# Reshaping a minibinder's interface with an archaeal LysR-type domain

The target was an archaeal protein containing a LysR-type helix-turn-helix domain: MAKLVPRFKIWLENENGEYIIGAGAARILEAIEETNSLKEASKKLGISYKHAWSLIKRAEKAYEIRIVDTRRGGVEKGRTYITSEGRRLLRIFNELQKAVEETVEKKMEELV

The starting design was a 71-residue minibinder: NENLEFLEDLYEEVEDDASIEEYKSDILEAMAEQFGEDNEKFLEFKSAVEGGEFATLKDVIERAIELIENQ

The two are predicted to dock like this:
């Protein structure tokens, strides 16, 4: 008999049902922390830069915070930094992901 | 306008000698979203970018912004 492996997805919305953050945006924010570049973050995740930019901007509009700050470019490329509010949002998502993951695992053990 | 916002942010972020080749697919993606893949203004813009008619990436972005603002 094959083993059942549960899977799930979570995302957060505002009170009007507008999408703020899911796994994709969370991974982008983590990659920005590592690279200080939205372009490099998008490359690491295999998505277009425009798509990564859209996920961040839509989250900012829906949650009404600034998630990233971008330093203007000149002789050198600009840099993208996650804000303290962006880090808080990322932490909220990751903690919820972990809590749901643990609950799903425990319930699966009870059902089998 | 989300596509206009994207182009404006890109313009501010890129270095002065940024490569057109590195960013053209993202710019073309935004313009295709804005105008439609079969739109005559988009197709003319795409041909100009791919044909090397622009000296700099910032010139490409400025033209893209102009097209959206005149839409």
């Amino acid at each position: 008999m094959a083993k059942l492996v549960p899977r799930f997805k979570i995302w957060l919305e505002n009170e009007n049902g507008e999408y703020i953050i899911g796994a994709g945006a969370a991974r982008i924010l983590e990659a920005i922390e590592e690279t200080n570049s939205l372009k490099e973050a998008s490359k690491k995740l295999g998505i277009s830069y425009k798509h990564a930019w859209s996920l961040i901007k839509r989250a900012e509009k829906a949650y009404e915070i600034r998630i990233v700050d971008t330093r203007r470019g000149g002789v050198e490329k600009g840099r993208t930094y996650i804000t303290s509010e962006g880090r808080r949002l990322l932490r909220i998502f990751n903690e919820l992901q972990k809590a749901v993951e643990e609950t799903v695992e425990k319930k699966m053990e009870e059902l089998v | 306008n989300e596509n206009l916002e994207f182009l404006e942010d890109l313009y501010e972020e890129v270095e002065d000698d940024a490569s057109i080749e590195e960013y053209k697919s993202d710019i073309l993606e935004a313009m295709a979203e804005q105008f439609g893949e079969d739109n005559e203004k988009f197709l003319e813009f795409k041909s100009a970018v791919e044909g090397g008619e622009f000296a700099t990436l910032k010139d490409v972005i400025e033209r893209a912004i102009e097209l959206i603002e005149n839409q």

The site had two parts. A helical surface of the target presented the rings of Tyr49 and Trp53 among the basic residues Lys39, Lys50, Lys57, Arg58 and Lys61. Beside it, a glycine-rich loop ran from Arg72 to Gly78, flanked by strands carrying Thr70 and Thr80. The binder's first helix lay across the two rings and reached this loop, while its second helix faced Lys39 and Lys50. In what follows, residues numbered up to 34 are the binder's, and those from 38 upward are the target's.

All structures and outcomes here are computed predictions, not laboratory measurements. Each variant was built on and compared with the reference, the best design up to that point.

## The first helix at Tyr49 and Trp53

With L10E, the modelled interface deteriorated sharply. Leu10 had packed against the target's Tyr49. Glutamate still touched that ring and added a hydrogen bond, but the binder's Tyr23 lost its own contact with Tyr49, and Glu22 lost its salt bridge to Lys77. Burying a carboxylate strips away its water, a cost that one hydrogen bond probably could not repay.

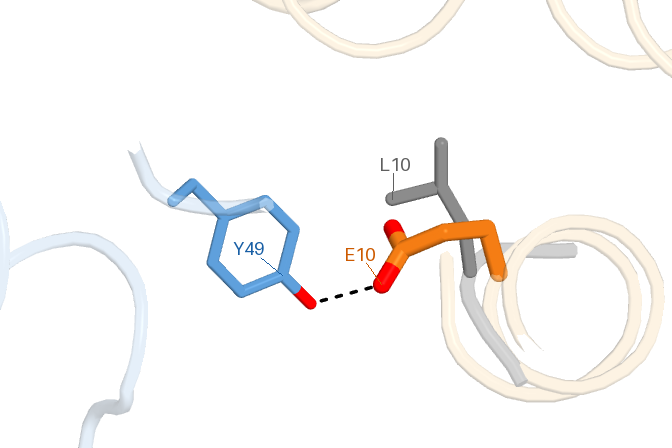
L10E beside the target's Tyr49, with the old side chain in gray, the new one in orange and target residues in blue. The close-ups each come from a single predicted structure, whose polar contacts are dashed; the text counts only contacts that most of the models share.

D9N weakened predicted binding. Asp9 had packed on Trp53, hydrogen-bonded to it and formed a salt bridge with Lys57. Asparagine, similar in shape but neutral, only grazed Tyr49, Trp53 and Thr70. It apparently gave up the acid's interactions without supplying any in their place.

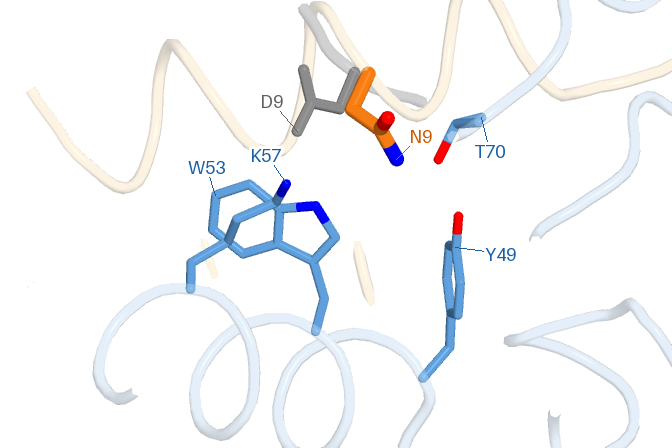
D9N with the target's Tyr49, Trp53, Lys57 and Thr70.

## Both helices and the connecting loop

The combination of F6L, E22M, Y23H and E29K came out far behind in the prediction. It could not be placed reliably on the target, so its contacts were unknown. The mutations removed Phe6 from its seat on Tyr49, Lys50 and Trp53, took Tyr23 away from Lys39 and Tyr49, and eliminated two acids facing lysines. Any of these could have contributed.

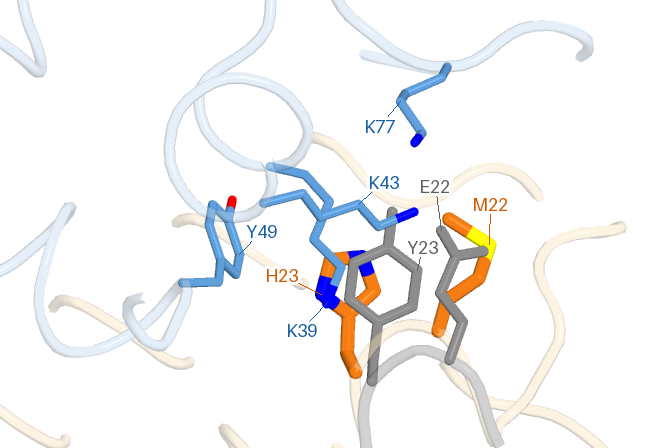
E22M and Y23H laid onto the reference pose, with the target's Lys39, Lys43, Tyr49 and Lys77.

Predicted affinity for the variant carrying D16I, E22D, D26E and E29A fell steeply. Ile16 kept the backbone hydrogen bond to Gly74, but the shorter Asp22 lost the salt bridges to Lys43 and Lys77. Glu26 still bonded to the backbone of Tyr49 and Lys50 yet no longer paired with Lys39, and Ala29 lost hold of Ser48 and Lys50. Swapping one acid for another preserves charge but changes reach, which may have mattered here.

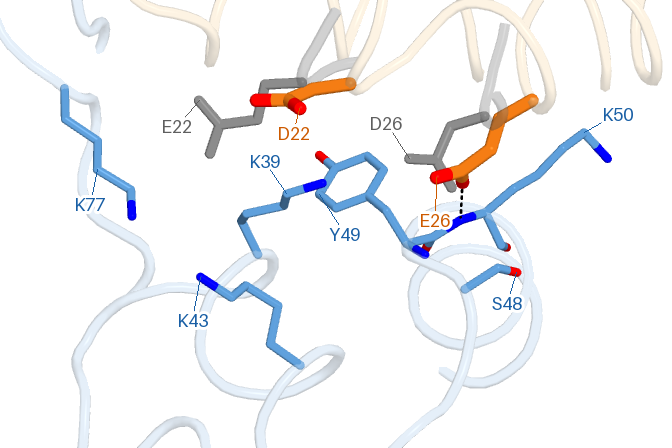
D26E and E22D with the target's Lys39, Lys43, Ser48, Tyr49, Lys50 and Lys77.

Together, E2F, F6W, V14T and E29R were expected to hurt badly. Trp6 met the same residues as Phe6, but the binder shifted, and the salt bridges from Glu5 to Lys61 and Asp9 to Lys57 disappeared. Phe2 packed only on Trp53, Thr14 remained peripheral, and Arg29 found no stable partner. The larger ring at position 6 may have displaced the helix, although this variant could not establish that.

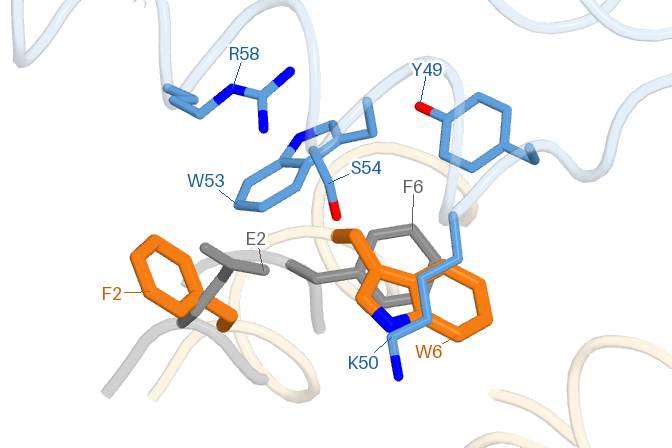
F6W and E2F with the target's Tyr49, Lys50, Trp53, Ser54 and Arg58.

D17S left predicted binding essentially unchanged, and the starting design remained the reference. Asp17, in the binder's connecting loop, had only brushed Val75, and serine made no lasting contact. There seemed to be little to lose at this position.

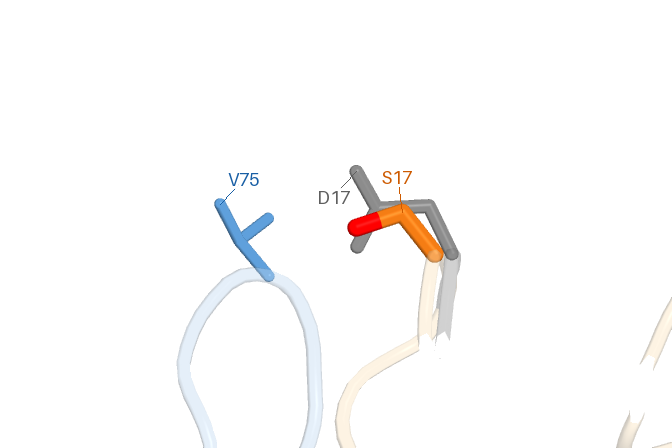
D17S near the target's Val75.

When E5D, F6M, E15R and D26K were combined, the modelled interface deteriorated severely. No trustworthy binding arrangement emerged. Two acids had become bases, one next to the target's Lys77 and the other between Lys39 and Lys50, so repulsion was a plausible cause. Losing the Phe6 ring and shortening the side chain that reached Lys61 may have added to it.

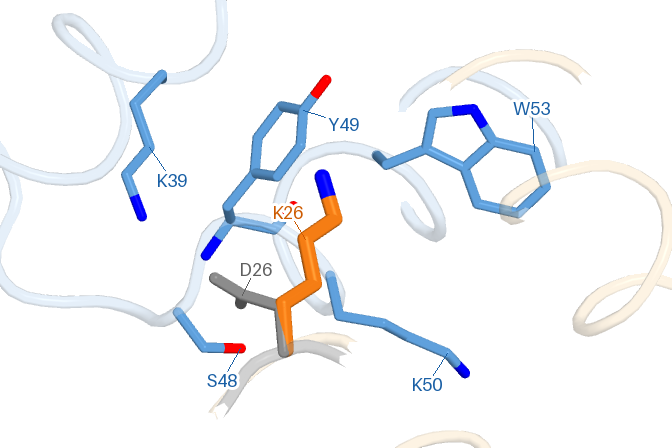
D26K laid onto the reference pose, with the target's Lys39, Ser48, Tyr49, Lys50 and Trp53.

## The first helix and the glycine-rich loop

With E13Q, predicted affinity rose, and this variant became the reference. Glu13, at the end of the first helix, had hydrogen-bonded to Tyr49 and packed on Thr70. Glutamine gave up both contacts, kept the backbone hydrogen bond with Gly78 and packed against that glycine. The contacts alone did not explain the gain, but a neutral amide may be cheaper to bury here than a carboxylate with no positive partner.

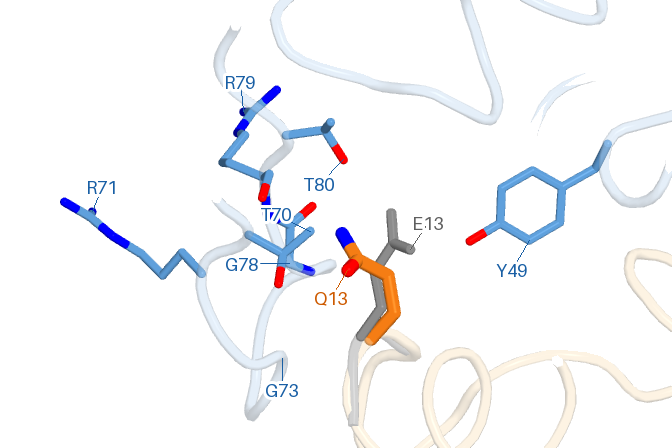
E13Q with the target's Tyr49, Thr70, Arg71, Gly78 and Thr80.

Q13D came out behind the new reference in the prediction. Aspartate packed on Tyr49 and hydrogen-bonded to it, but the contacts with Gly78 vanished, as did the salt bridge from neighboring Glu12 to Arg72. A shorter, charged side chain seemed less able to hold this end of the helix against the target's loop, so Gln13 stayed.

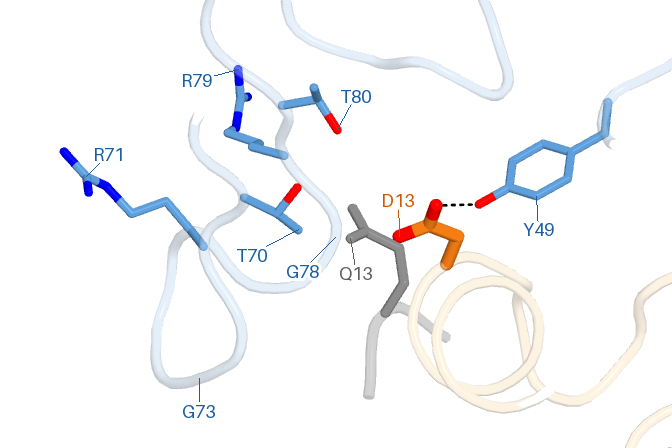
Q13D with the target's Tyr49, Thr70, Arg71, Gly78 and Thr80.

For E2D, E12S, V14A and E15D together, predicted binding was weaker. Asp2 exchanged the contacts with Trp53, Ser54 and Arg58 for a salt bridge to Lys61. Ser12 kept the backbone bond to Gly73 but lost Arg72, Asp15 touched Lys77 but no longer Glu76, and Ala14 stayed marginal. All four side chains had become smaller, which may have thinned the interface.

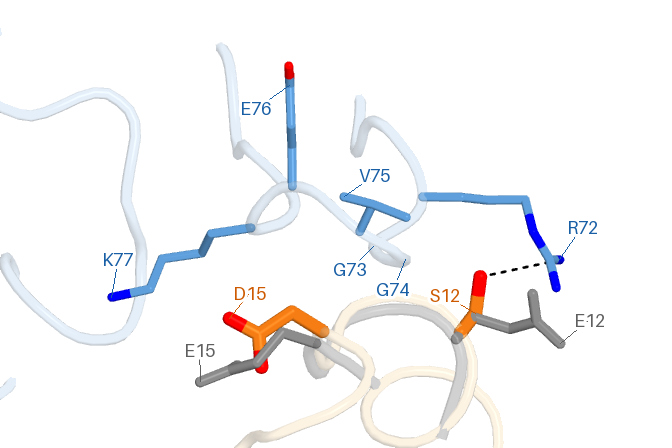
E15D and E12S along the target's loop from Arg72 to Lys77.

A variant with E2L, Q13E, D16F and E33Q showed a large fall in predicted affinity. Glu13 resumed its original contacts, undoing the earlier favorable mutation. Leu2 packed only on Lys61, and Gln33 reduced a salt bridge with Lys50 to a hydrogen bond. Phe16 added packing on Val75, evidently without rescuing the combination. The reversion at position 13 probably accounted for part of the loss.

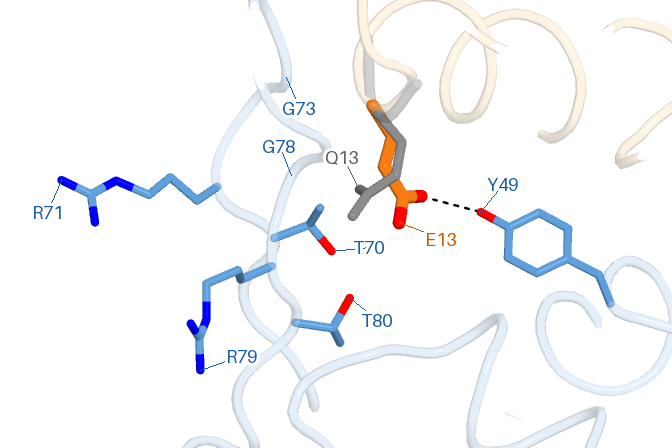
Q13E with the target's Tyr49, Thr70, Arg71, Gly78 and Thr80.

E2R made no appreciable difference to predicted affinity and was not kept. Arginine still packed on Trp53 but lost the hydrogen bond to Ser54 and the salt bridge to Arg58. Elsewhere, the salt bridges from Glu22 to Lys77 and Asp26 to Lys39 also disappeared. Tolerance of a full charge reversal suggested that the polar contacts of Glu2 were worth little, perhaps because water competes well at the tip of a helix.

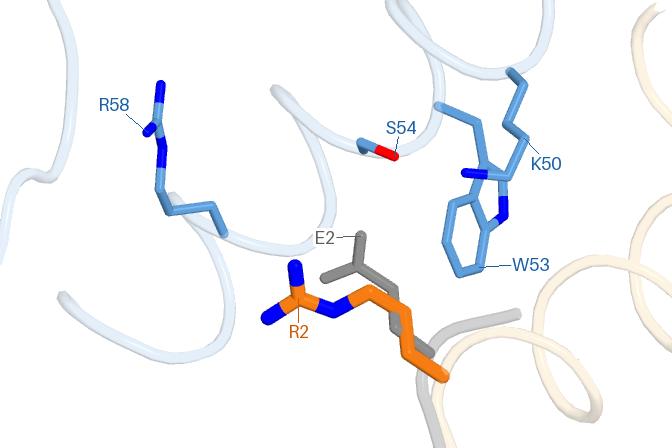
E2R with the target's Lys50, Trp53, Ser54 and Arg58.

E12Q came out level with the reference in the prediction. The salt bridge with Arg72 became a hydrogen bond, while the backbone bond to Gly73 persisted. Position 12 did not appear to need its charge, and the reference retained glutamate.

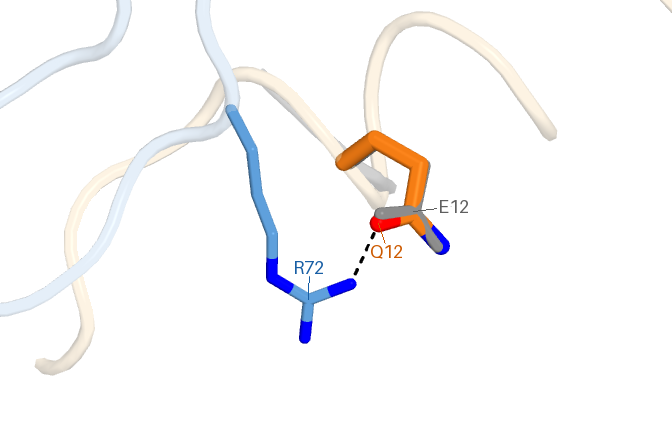
E12Q beside the target's Arg72.

## The aromatic patch and its surroundings

With E2I, E5L, F6L and E29V combined, predicted binding was much weaker. The binder had no dependable position on the target. Three acids and an aromatic ring had all become aliphatic, removing the partners of Ser48, Arg58 and Lys61 along with the ring against Trp53. Simply adding hydrophobic residues did not seem to suit this surface.

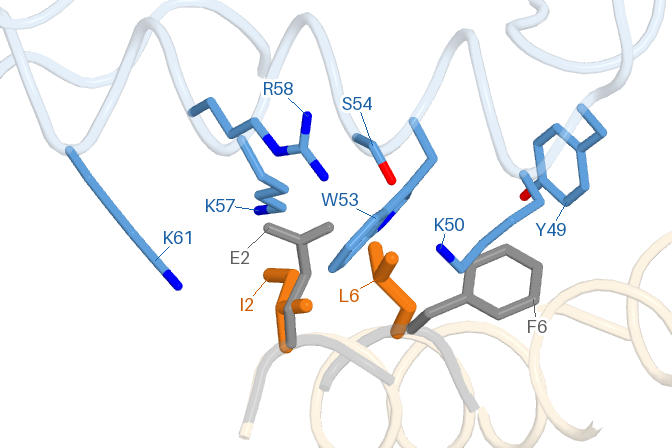
F6L and E2I laid onto the reference pose, with the target's Tyr49, Lys50, Trp53, Lys57, Arg58 and Lys61.

E12F was expected neither to help nor to hurt, and the reference stood. Phenylalanine packed on Arg71 and Arg72 in place of the salt bridge, and the bond to Gly73 again survived. Since an acid, an amide and a ring fared alike, the backbone probably mattered more than the side chain here.

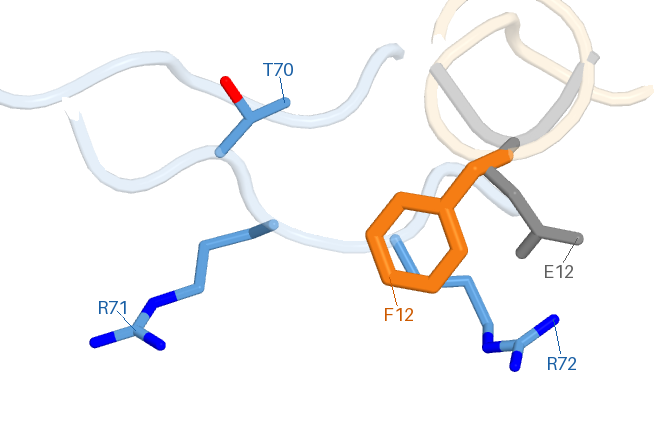
E12F with the target's Thr70, Arg71 and Arg72.

F6Y, E22D, Y23Q and E33W together made the modelled interface deteriorate markedly. Tyr6 kept the packing partners of Phe6, but the second helix lost much of its grip. Asp22 only skimmed Lys39, Gln23 hardly reached Tyr49, and Trp33 abandoned Lys50. With so much lost there, the effect of the added hydroxyl at position 6 could not be judged.

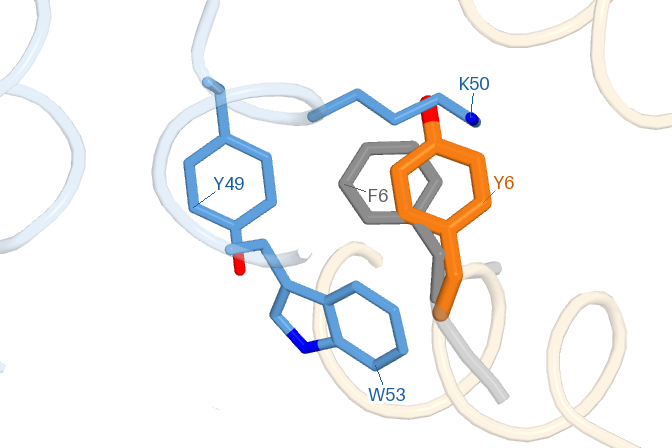
F6Y with the target's Tyr49, Lys50 and Trp53.

E15Y caused predicted affinity to fall steeply. Tyrosine packed on Glu76 and Lys77 just as glutamate had, and Gln13 even gained contacts with Tyr49, Thr70 and Thr80, so the contacts offered no clear explanation. The ring may have been too bulky for the binder's loop, or a negative charge near Lys77 may have been useful.

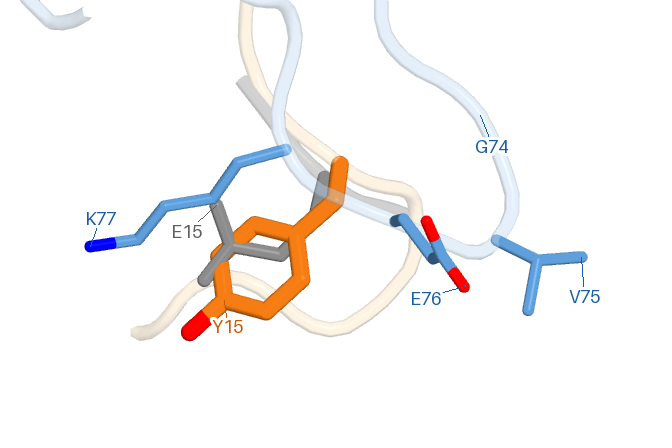
E15Y with the target's Gly74, Val75, Glu76 and Lys77.

F6H came out well behind in the prediction, a large loss from a single mutation. Histidine still packed on Tyr49, Lys50 and Trp53, but the binder's Asp26 lost its salt bridge to Lys39 and its hydrogen bond to the Tyr49 backbone. The smaller, more polar ring probably filled this hydrophobic seat less well. Having the same neighbors did not guarantee an equally good fit.

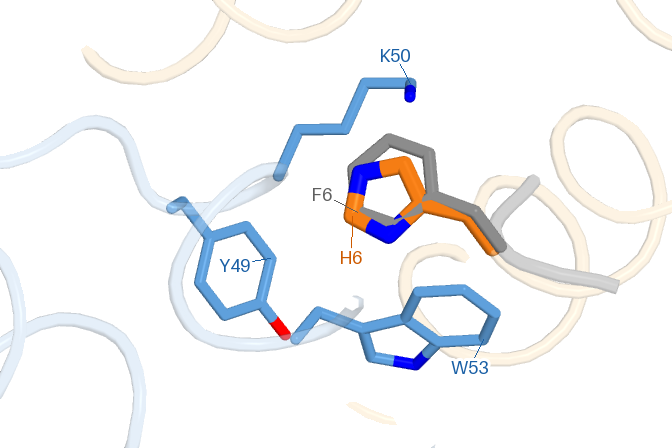
F6H with the target's Tyr49, Lys50 and Trp53.

With E2F, N3Q, D9F and Q34E, predicted binding was stronger, and this variant became the reference. Phe9 traded the polar contacts of Asp9 for packing on Leu38, Tyr49, Trp53 and Thr70, while Phe6 drew away from Tyr49. Phe2 lay against Trp53, Ser54, Lys57, Arg58 and Lys61, where the long basic side chains offer hydrocarbon surface to a ring. Gln3 preserved the hydrogen bond to Lys50, and Glu34 made no persistent contact. Elsewhere, Glu15 gained a salt bridge to Lys77, and Glu22 replaced Asp26 in pairing with Lys39.

The broader aromatic packing was a likely source of the gain, though no mutation could be credited alone. Phe2 had made much less contact in the earlier variant containing Trp6, which suggested that its fit depended on its neighbors.

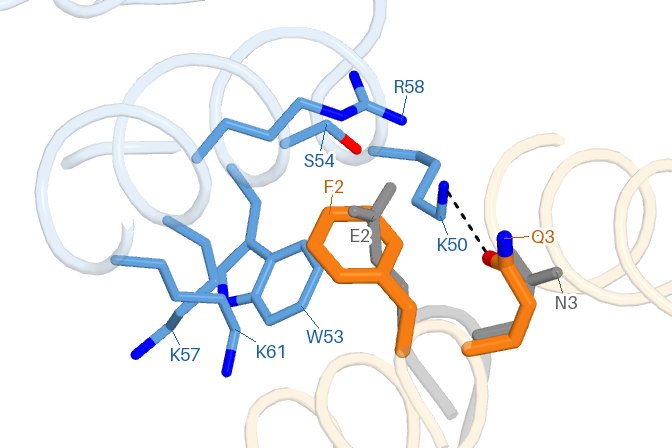
E2F and N3Q with the target's Lys50, Trp53, Ser54, Lys57, Arg58 and Lys61.

## The complex as a whole

That variant was the best overall, carrying E2F, N3Q, D9F, E13Q and Q34E. Its interface was modelled with confidence, and it came out far ahead of the starting design in the prediction.

Its sequence was: NFQLEFLEFLYEQVEDDASIEEYKSDILEAMAEEFGEDNEKFLEFKSAVEGGEFATLKDVIERAIELIENQ

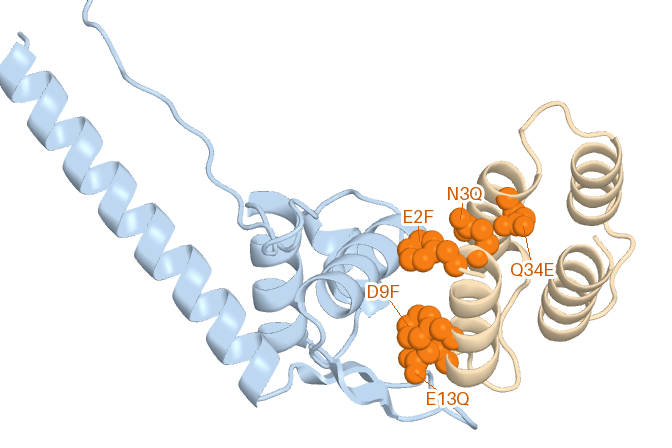
The final complex, with the target in pale blue, the binder in pale orange and side chains that differ from the start as orange spheres.

## What the target wants from a binder

The predictions favored a hydrophobic stripe along the binder's first helix, covering the target's Tyr49 and Trp53. Phe6 and Leu10 had the most direct support, since a polar replacement at either position was very costly. Phenylalanines at positions 2 and 9 extended the stripe, with the caveat that they were favored as part of a combination.

At the target's glycine-rich loop, the predictions favored neutral glutamine over either acid at position 13, and glutamate over tyrosine at position 15. Binder residues 12, 13 and 16 made backbone hydrogen bonds to Gly73, Gly78 and Gly74, respectively. Positions 12 and 17 tolerated the single mutations tried.

Around this core, the best design kept Glu5, Glu22 and Glu33 paired with target lysines, Asp26 against the backbone of Tyr49 and Lys50, Glu29 at Ser48, and Tyr23 on Lys39 and Tyr49. These were only ever changed in groups, so their individual worth remained uncertain. The predictions argued against burying an acid at position 10, replacing Phe6, or removing the contacts of Asp9 without adding packing. More tentatively, they also disfavored shortening Glu22 and putting positive charges on the second helix where it faces the target's lysines.